The target is the flagellar protein FliT from Pseudoalteromonas phenolica.

Target sequence: MIVSMQDNLAKITHDLTLLDSLCNKGELEEATELFLKIDSDIKKIANSVDPGVDEELRLALFDVYNQFTLTLQKLHTLKKDVGNKLREYISSKKKLKAYNDI

Starting nanobody, numbered sequentially along the chain: EVQLVESGGGLVQPGGSLRLSCAASGFIFIMFDISWVRQAPGKGLEWVSYISDLEGSTNYADSVKGRFTISRDNSKNTLYLQMNSLRAEDTASYYCARPGPVGGDFDVWGQGTLVTVSS

Folding the sequences together gives this model.
């Protein structure tokens, strides 16, 4: 179980590097799609973490999360239409639909 | 242990205001979206409001827009719901709830706090 989570964090770290590269190259549609995948992957790991039990995993997850939030700000500034797509997602039209099905 | 504990409910007159709090523990609060959900007596669950972990974006059910404000204080692991211009139909038990990672379900619930809006 812990090895599987470490593998998942390594994959997210790789995806964050790829996301940064896509942003720098101006591949903004691909960057948006990858951003949404990374958000889902982070939340899956965070949902299974007990902050009082596994300090190393918690700190590694915070490091990944901080890198992710900084990339969000970068995407907002790179192109208005990418920023609008991300703001729409973050304002939870899709997430709200999931919650309304309770 | 993952816990959400609501407080701040009570009896209030129509047009009045009330602020609910939700204290979170046992999980990394800053990384999660959190919702308020309510249940009127004898009725089903109704989602009320949502605040994202990303950029603090918020959304509201149409029935409460303009009257309720959700907020969070990540340094205190606390979620808030400011309820203004209260109406009789706002009478309910109010729960804070943490969504599961995929959405469509809530995996952690509080015990609820009762809000009664009555003359």
């Amino acid at each position: 179980m812990i090895v599987s989570m470490q593998d998942n964090l390594a994959k997210i770290t790789h995806d964050l590097t790829l996301l940064d590269s896509l942003c720098n190259k101006g591949e903004l549609e691909e960057a948006t799609e990858l951003f949404l995948k990374i958000d889902s992957d982070i939340k899956k790991i965070a949902n299974s973490v007990d902050p009082g039990v596994d300090e190393e995993l918690r700190l590694a997850l915070f490091d990944v999360y901080n890198q992710f939030t900084l990339t969000l700000q970068k995407l907002h500034t790179l192109k208005k239409d990418v920023g609008n797509k991300l703001r729409e997602y973050i304002s939870s039209k899709k997430k709200l639909k999931a919650y309304n099905d309770i | 242990e993952v816990q959400l504990v609501e407080s701040g409910g009570g009896l209030v007159q129509p047009g009045g205001s009330l602020r609910l709090s939700c204290a979170a523990s046992g999980f990394i609060f800053i990384m999660f979206d959190i919702s308020w959900v309510r249940q009127a007596p004898g009725k089903g669950l109704e989602w009320v409001s949502y605040i994202s972990d990303l950029e603090g974006s918020t959304n509201y059910a149409d029935s409460v827009k303009g009257r309720f404000t959700i907020s969070r204080d990540n340094s205190k692991n606390t979620l808030y719901l400011q309820m203004n211009s209260l109406r009789a139909e706002d009478t309910a038990s109010y729960y804070c709830a943490r969504p599961g990672p995929v959405g469509g379900d809530f995996d952690v619930w509080g015990q609820g706090t009762l809000v009664t809006v009555s003359s």

All structures and binding effects described here are computed, and none has been measured.

The first variant makes two substitutions in the starting design, F32W in CDR1 and P101M in CDR3. The original F32 rests against target A46 and N47, and P101 against target K44 and N47. Computed binding goes down, and the variant has no reliable pose. Both new side chains are larger and may crowd the same patch, although either could be responsible. The starting design remains the reference, the best design so far.

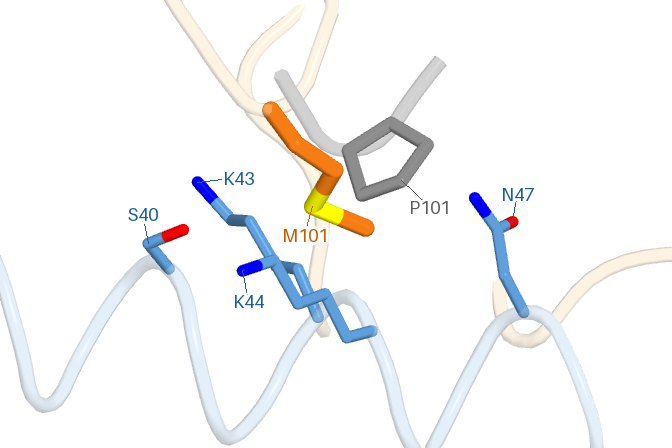
P101M near target S40, K43, K44 and N47, with the old side chain in gray, the new one in orange and target residues in blue. Here and below, any dashes link polar atoms that lie close in one sampled model; the text counts only contacts that most of the models share.

The next variant combines F32Y with D33Y in CDR1. F32 lies on target A46 and N47, while D33 forms a salt bridge with target K95. This pair scores below the reference and is dropped. The model cannot place the binder with confidence. Losing an acid beside a lysine is a plausible cause, but the added hydroxyl at position 32 may also contribute.

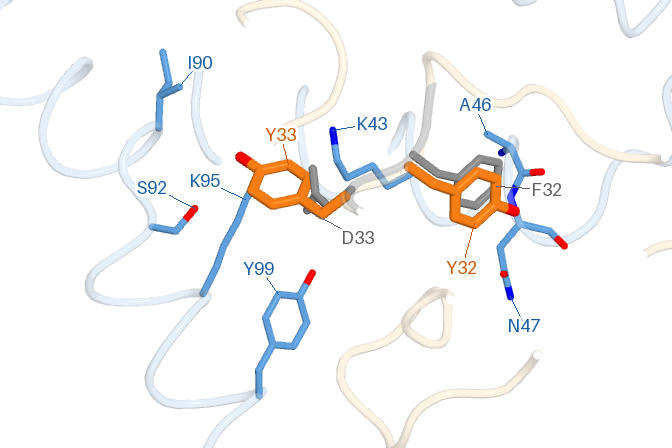
F32Y and D33Y overlaid on the reference pose, near target K43, A46, N47 and K95.

F27Y in CDR1 and F106Y in CDR3 each add a hydroxyl to an aromatic ring. F27 only grazes target P51, whereas F106 sits against target Y99 and I102. Together they are predicted to be beneficial, and the variant becomes the reference. Y27 remains at the margin, and Y106 now lies against target L96. Tyrosine can suit a partly exposed site, but these contacts do not clearly explain the gain.

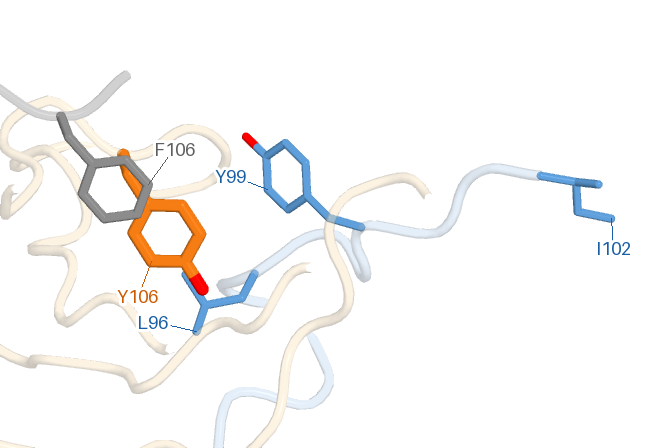
F106Y with target L96, Y99 and I102.

Y27W and I28A alter neighboring CDR1 residues. Y27 brushes target P51, and I28 makes hydrophobic contact with target V49 and F62. Predicted affinity decreases sharply, so neither is kept. No dependable pose emerges. Alanine probably leaves the nonpolar surface around target F62 poorly covered, though an effect of the tryptophan cannot be excluded.

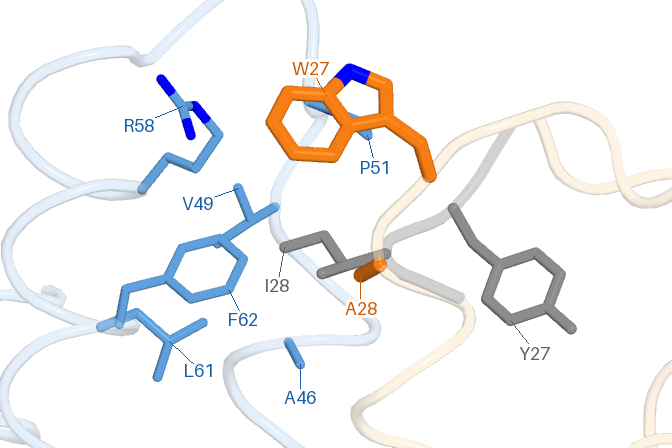
Y27W and I28A overlaid on the reference pose, near target V49, P51 and F62.

I28T and M31Q put polar groups into CDR1. I28 touches target V49 and F62, and M31 nestles among target A46, L61, F62 and Y65. By the model, this variant is much less likely to bind, and it is discarded. Its placement is uncertain. The substitutions roughly preserve size, which suggests that the cost lies in burying a hydroxyl or an amide against a largely nonpolar surface.

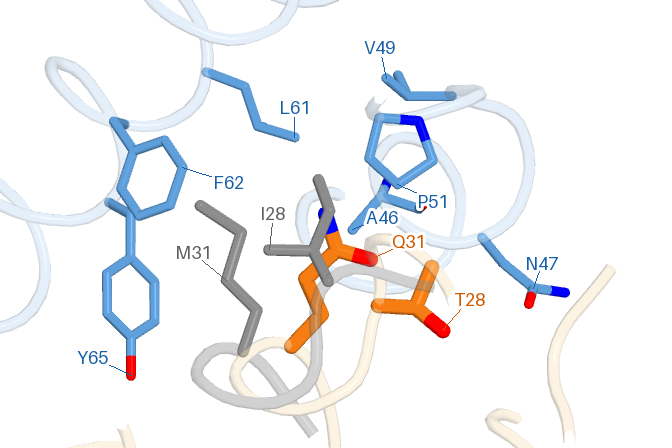
I28T and M31Q overlaid on the reference pose, near target A46, V49, L61, F62 and Y65.

L54A in CDR2 is paired with D105H in CDR3. L54 occupies a hydrophobic patch formed by target F35, Y65, F68, L72 and I90, while D105 has only slight contact with target K97. The variant scores far below the reference, which stands. The model finds no convincing complex. Alanine is probably too small to fill the patch, but the simultaneous loss of D105 prevents a firm assignment.

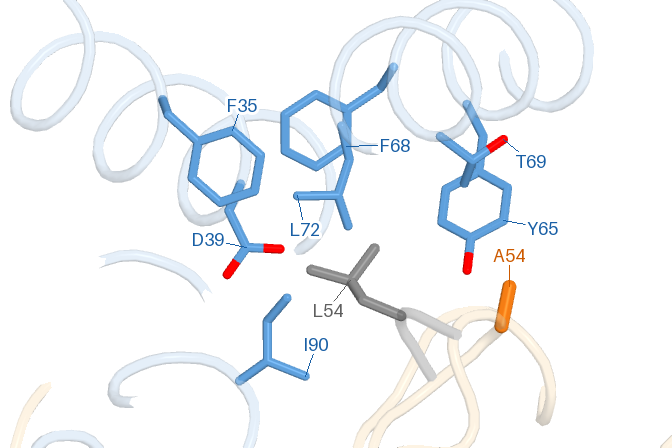
L54A overlaid on the reference pose, among target F35, Y65, F68, L72 and I90.

D33Y is now combined with D105G. In the current reference these aspartates only skim the target, D33 at K43 and D105 at K97. Computed binding falls steeply, and both aspartates are retained. The variant lacks a trustworthy pose. Such light contacts explain little, although removing two negative charges may weaken longer-range attraction to the target's lysines.

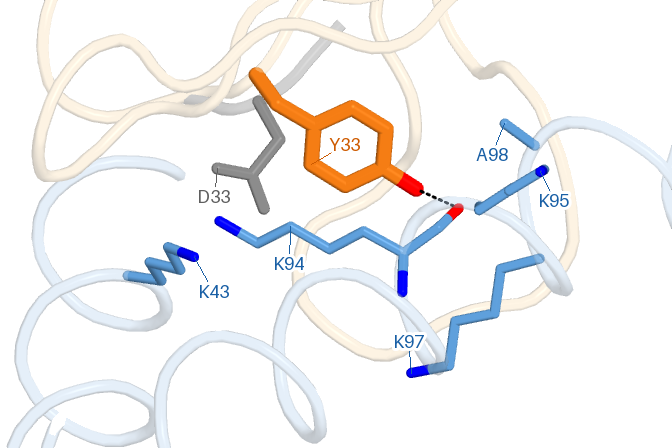
D33Y with target K43, K94, K95, K97 and A98.

V102D is a single substitution in CDR3, where the valine sits at the edge of contact with target S40 and K44. Predicted affinity increases, making this variant the new reference. D102 forms a hydrogen bond with target S40 and a salt bridge with target K44. Elsewhere, the backbone of binder M31 gains a hydrogen bond to target K43, while some hydrophobic contacts lapse, including that of binder I28 with target V49. The likely lesson is that a carboxylate makes use of polar neighbors that valine cannot engage.

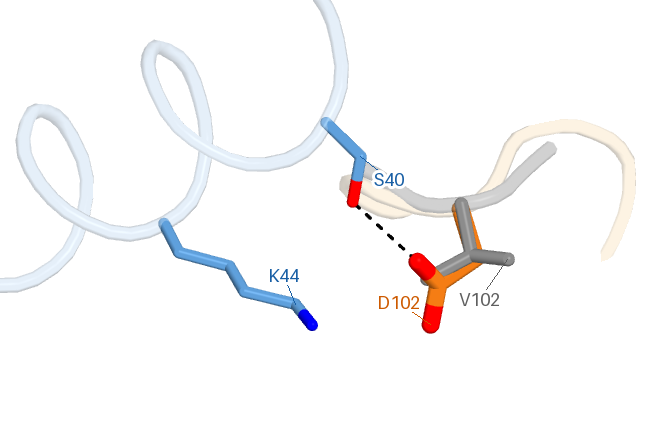
V102D with target S40 and K44.

I28S changes only the CDR1 isoleucine, which now leans on target F62. The substitution is predicted to be strongly deleterious and is not adopted. S28 holds no steady contact, and the binder shifts, with its W47 leaving target K95 and Y99. Because this change is isolated, it supports the inference from I28A and I28T that position 28 needs nonpolar bulk.

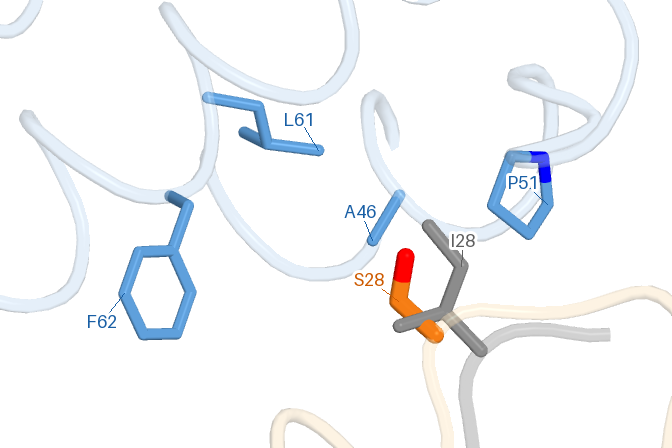
I28S with target A46, P51, L61 and F62.

L54V shortens a CDR2 side chain that contacts target F35, F68 and L72. It comes with G103W in CDR3, where the glycine just reaches target K97 and D101. Computed binding goes up substantially, and both substitutions enter the reference. V54 keeps the leucine's partners and adds target Y65. W103 lies against target K94, K97 and A98, and binder D33 gains a salt bridge with target K43.

Valine apparently retains enough bulk for the patch, where alanine may not, and a tryptophan ring can cover the aliphatic parts of lysine side chains. The share of each substitution in the gain is unknown.

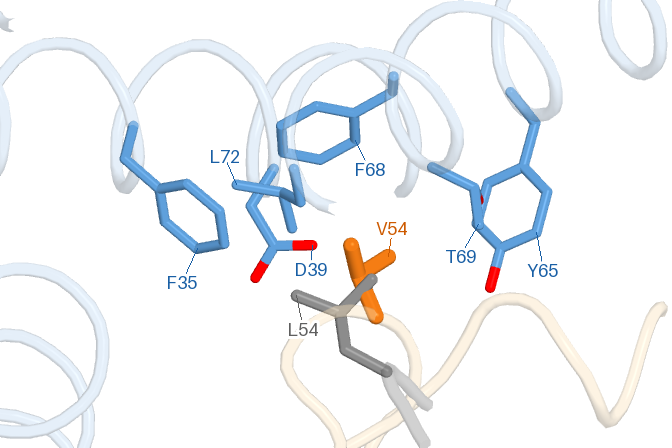
L54V among target F35, Y65, F68 and L72.

M31I exchanges one hydrophobic CDR1 residue for another. The methionine fits against target L61, F62 and Y65, and its backbone forms a hydrogen bond with target K43. The model rates the variant as far less likely to bind, so M31 stays. No well-defined pose is found. Hydrophobicity alone seems insufficient here: isoleucine branches close to the backbone and probably cannot follow the path of the slender, flexible methionine.

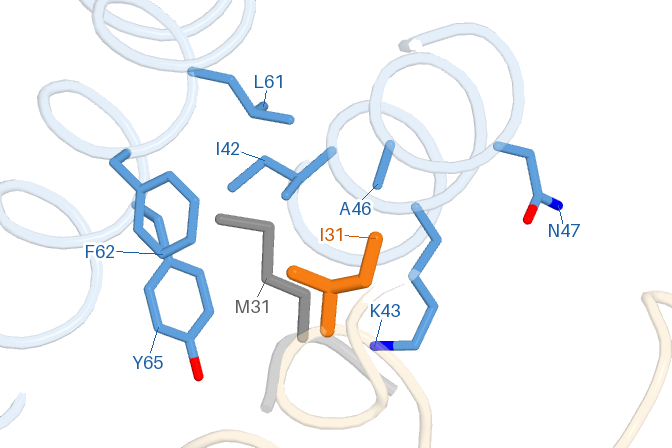
M31I overlaid on the reference pose, near target K43, L61, F62 and Y65.

G56D adds a side chain to a CDR2 glycine whose backbone forms a hydrogen bond with target R87. The result scores well below the reference, a large loss, and is set aside. D56 makes no lasting contact despite the nearby arginine. The binder moves, and its framework residues V37 and W47 lose target I102. The loop may need a backbone conformation or a close approach that glycine allows and aspartate does not.

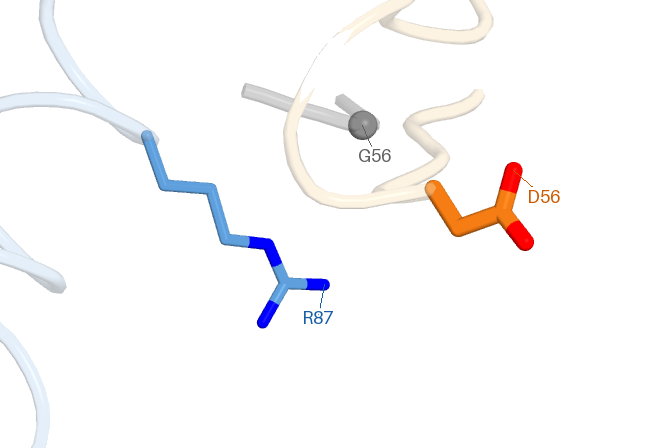
G56D with target R87.

Another variant joins M31L in CDR1 to R98H, P101Y and G104K in CDR3. M31 contacts target K43, L61, F62 and Y65, and R98 forms a hydrogen bond with target N47. P101 rests on target K43 and K44, while G104 grazes target D101. Predicted affinity drops markedly, and none is carried forward. The binding mode is unresolved. The result agrees with a preference for methionine at position 31, but any of the CDR3 changes could also account for it.

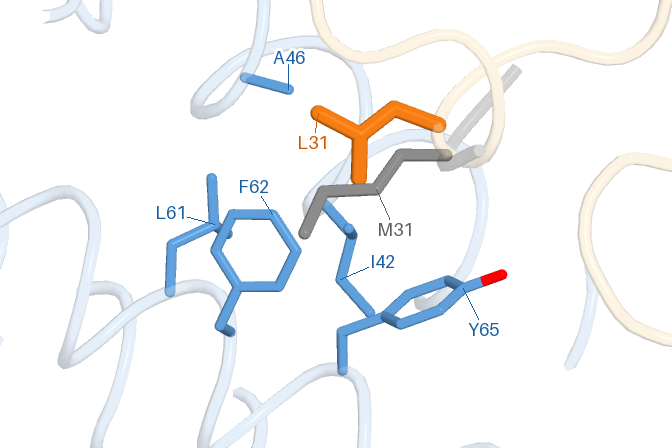
M31L overlaid on the reference pose, near target I42, A46, L61, F62 and Y65.

I28F is tested together with M31I. Both original CDR1 residues touch target F62, and M31 also engages target K43, L61 and Y65. The combination is predicted to be highly deleterious, leaving the reference unchanged. Again the pose is unreliable. Since M31I alone produces a large loss, this variant says little about phenylalanine at position 28.

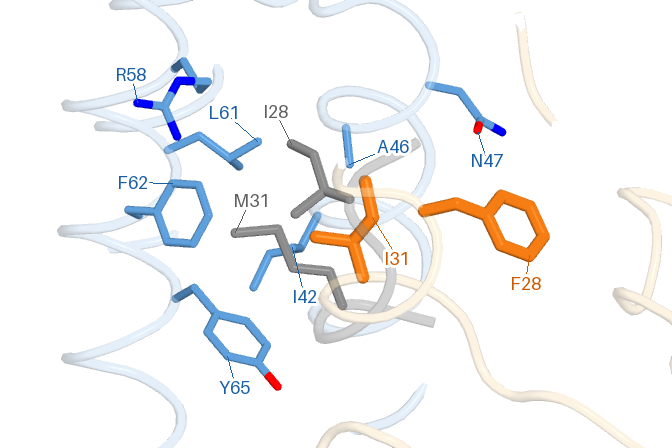
I28F and M31I overlaid on the reference pose, near target A46, R58, L61, F62 and Y65.

D53R reverses a charge in CDR2. The aspartate forms a salt bridge with target K43 but also lies close to the like-charged target D39. Computed binding goes down a long way, and the substitution is rejected. The model settles on no clear pose. Arginine could in principle pair with target D39, but it is probably too long for the site, and its charge would face target K43 and K94.

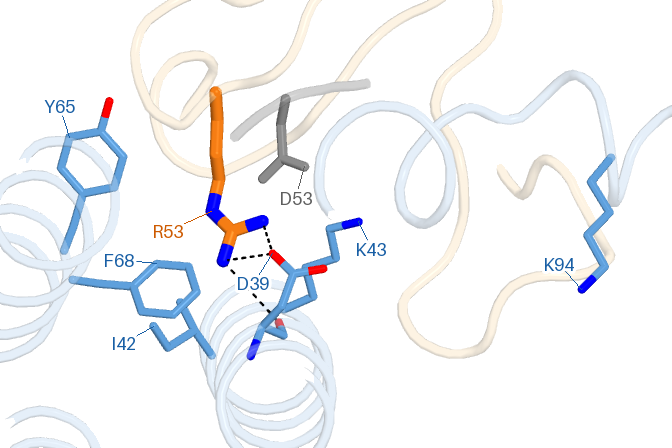
D53R with target D39, K43, Y65 and K94.

Y50R in CDR2 and Y106V in CDR3 each remove an aromatic ring. Y50 lies along target K94 and K95 and forms a hydrogen bond with the backbone of target S91, while Y106 contacts target I102. This variant scores far below the reference and is not kept. It cannot be placed reliably. Arginine may be repelled by the lysines, and valine may be too short to reach target I102, but the two effects are not separated.

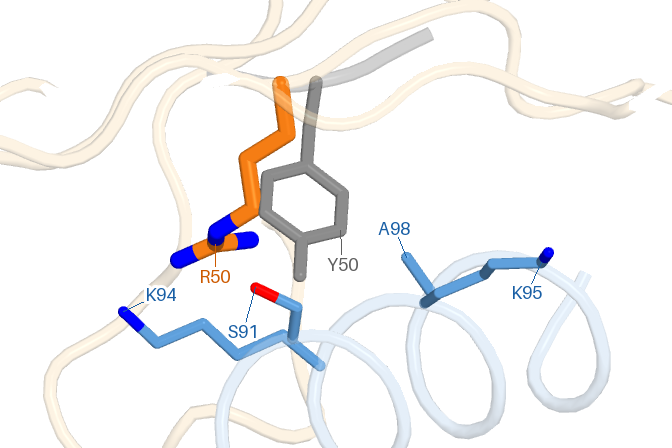
Y50R with target S91, K94, K95 and A98.

I28F returns, now with I30E in CDR1, D53N in CDR2 and W103G in CDR3. I28 and I30 both touch target F62, and the backbone of I30 forms a hydrogen bond with target Y65. D53 sits between target D39 and K43, and W103 covers target K94, K97 and A98. The variant is more likely to bind, by the model, and replaces the reference.

F28 spreads across target A46, V49, P51, R58, L61 and F62, and E30 preserves the contacts of I30. N53 forms hydrogen bonds with target D39 and K94, while G103 gives up most of the tryptophan's contact. Broader hydrophobic coverage and relief of charge repulsion plausibly outweigh that loss, though no single substitution can be credited.

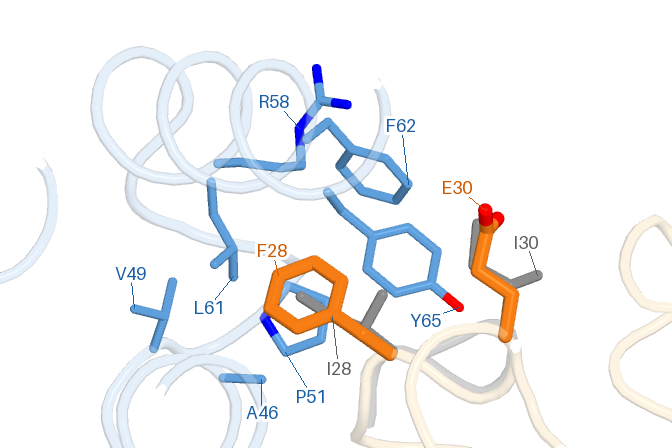
I28F and I30E with target A46, V49, P51, R58, L61, F62 and Y65.

This last reference is the best design overall. It carries F27Y, I28F, I30E, D53N, L54V, V102D and F106Y, has a confidently modelled interface, and scores far above the starting design.

Final sequence: EVQLVESGGGLVQPGGSLRLSCAASGYFFEMFDISWVRQAPGKGLEWVSYISNVEGSTNYADSVKGRFTISRDNSKNTLYLQMNSLRAEDTASYYCARPGPDGGDYDVWGQGTLVTVSS

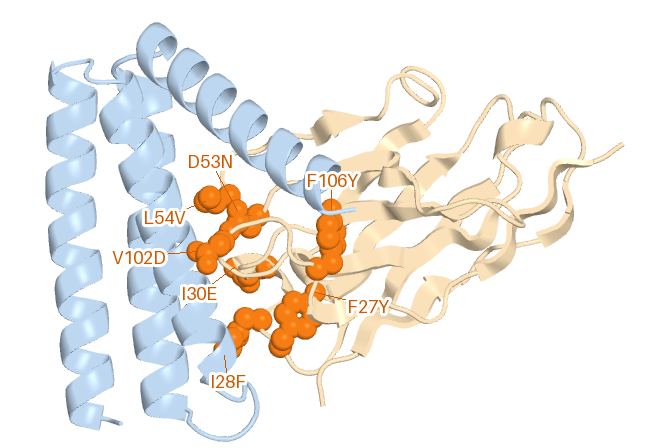
The final complex, with the target in pale blue, the binder in pale orange and side chains that differ from the start as orange spheres.

The predictions favor a binder that covers two hydrophobic patches on FliT. The patch around target L61, F62 and Y65 suits a large nonpolar residue at binder position 28 and a flexible methionine at 31, with F32 alongside. The patch at target F35, F68 and L72 suits a branched aliphatic residue such as valine at position 54. Binder Y50 and Y106, helped by framework V37, W47 and W109, cover the stretch from target K94 to I102.

Around these patches, the predictions favor polar groups matched to their neighbors. The clearest case is an aspartate at binder position 102, facing target S40 and K44. The final model also pairs binder D33 with target K43 and K94, and places a neutral amide at position 53, between target D39 and K94.

The choices to avoid, on these predictions, are small or polar residues at binder position 28, isoleucine at 31, arginine at 53 and aspartate in place of G56. Other replacements of M31, alanine at 54, arginine at 50 and tyrosine at 33 also appear unfavorable, although that evidence comes only from combined substitutions.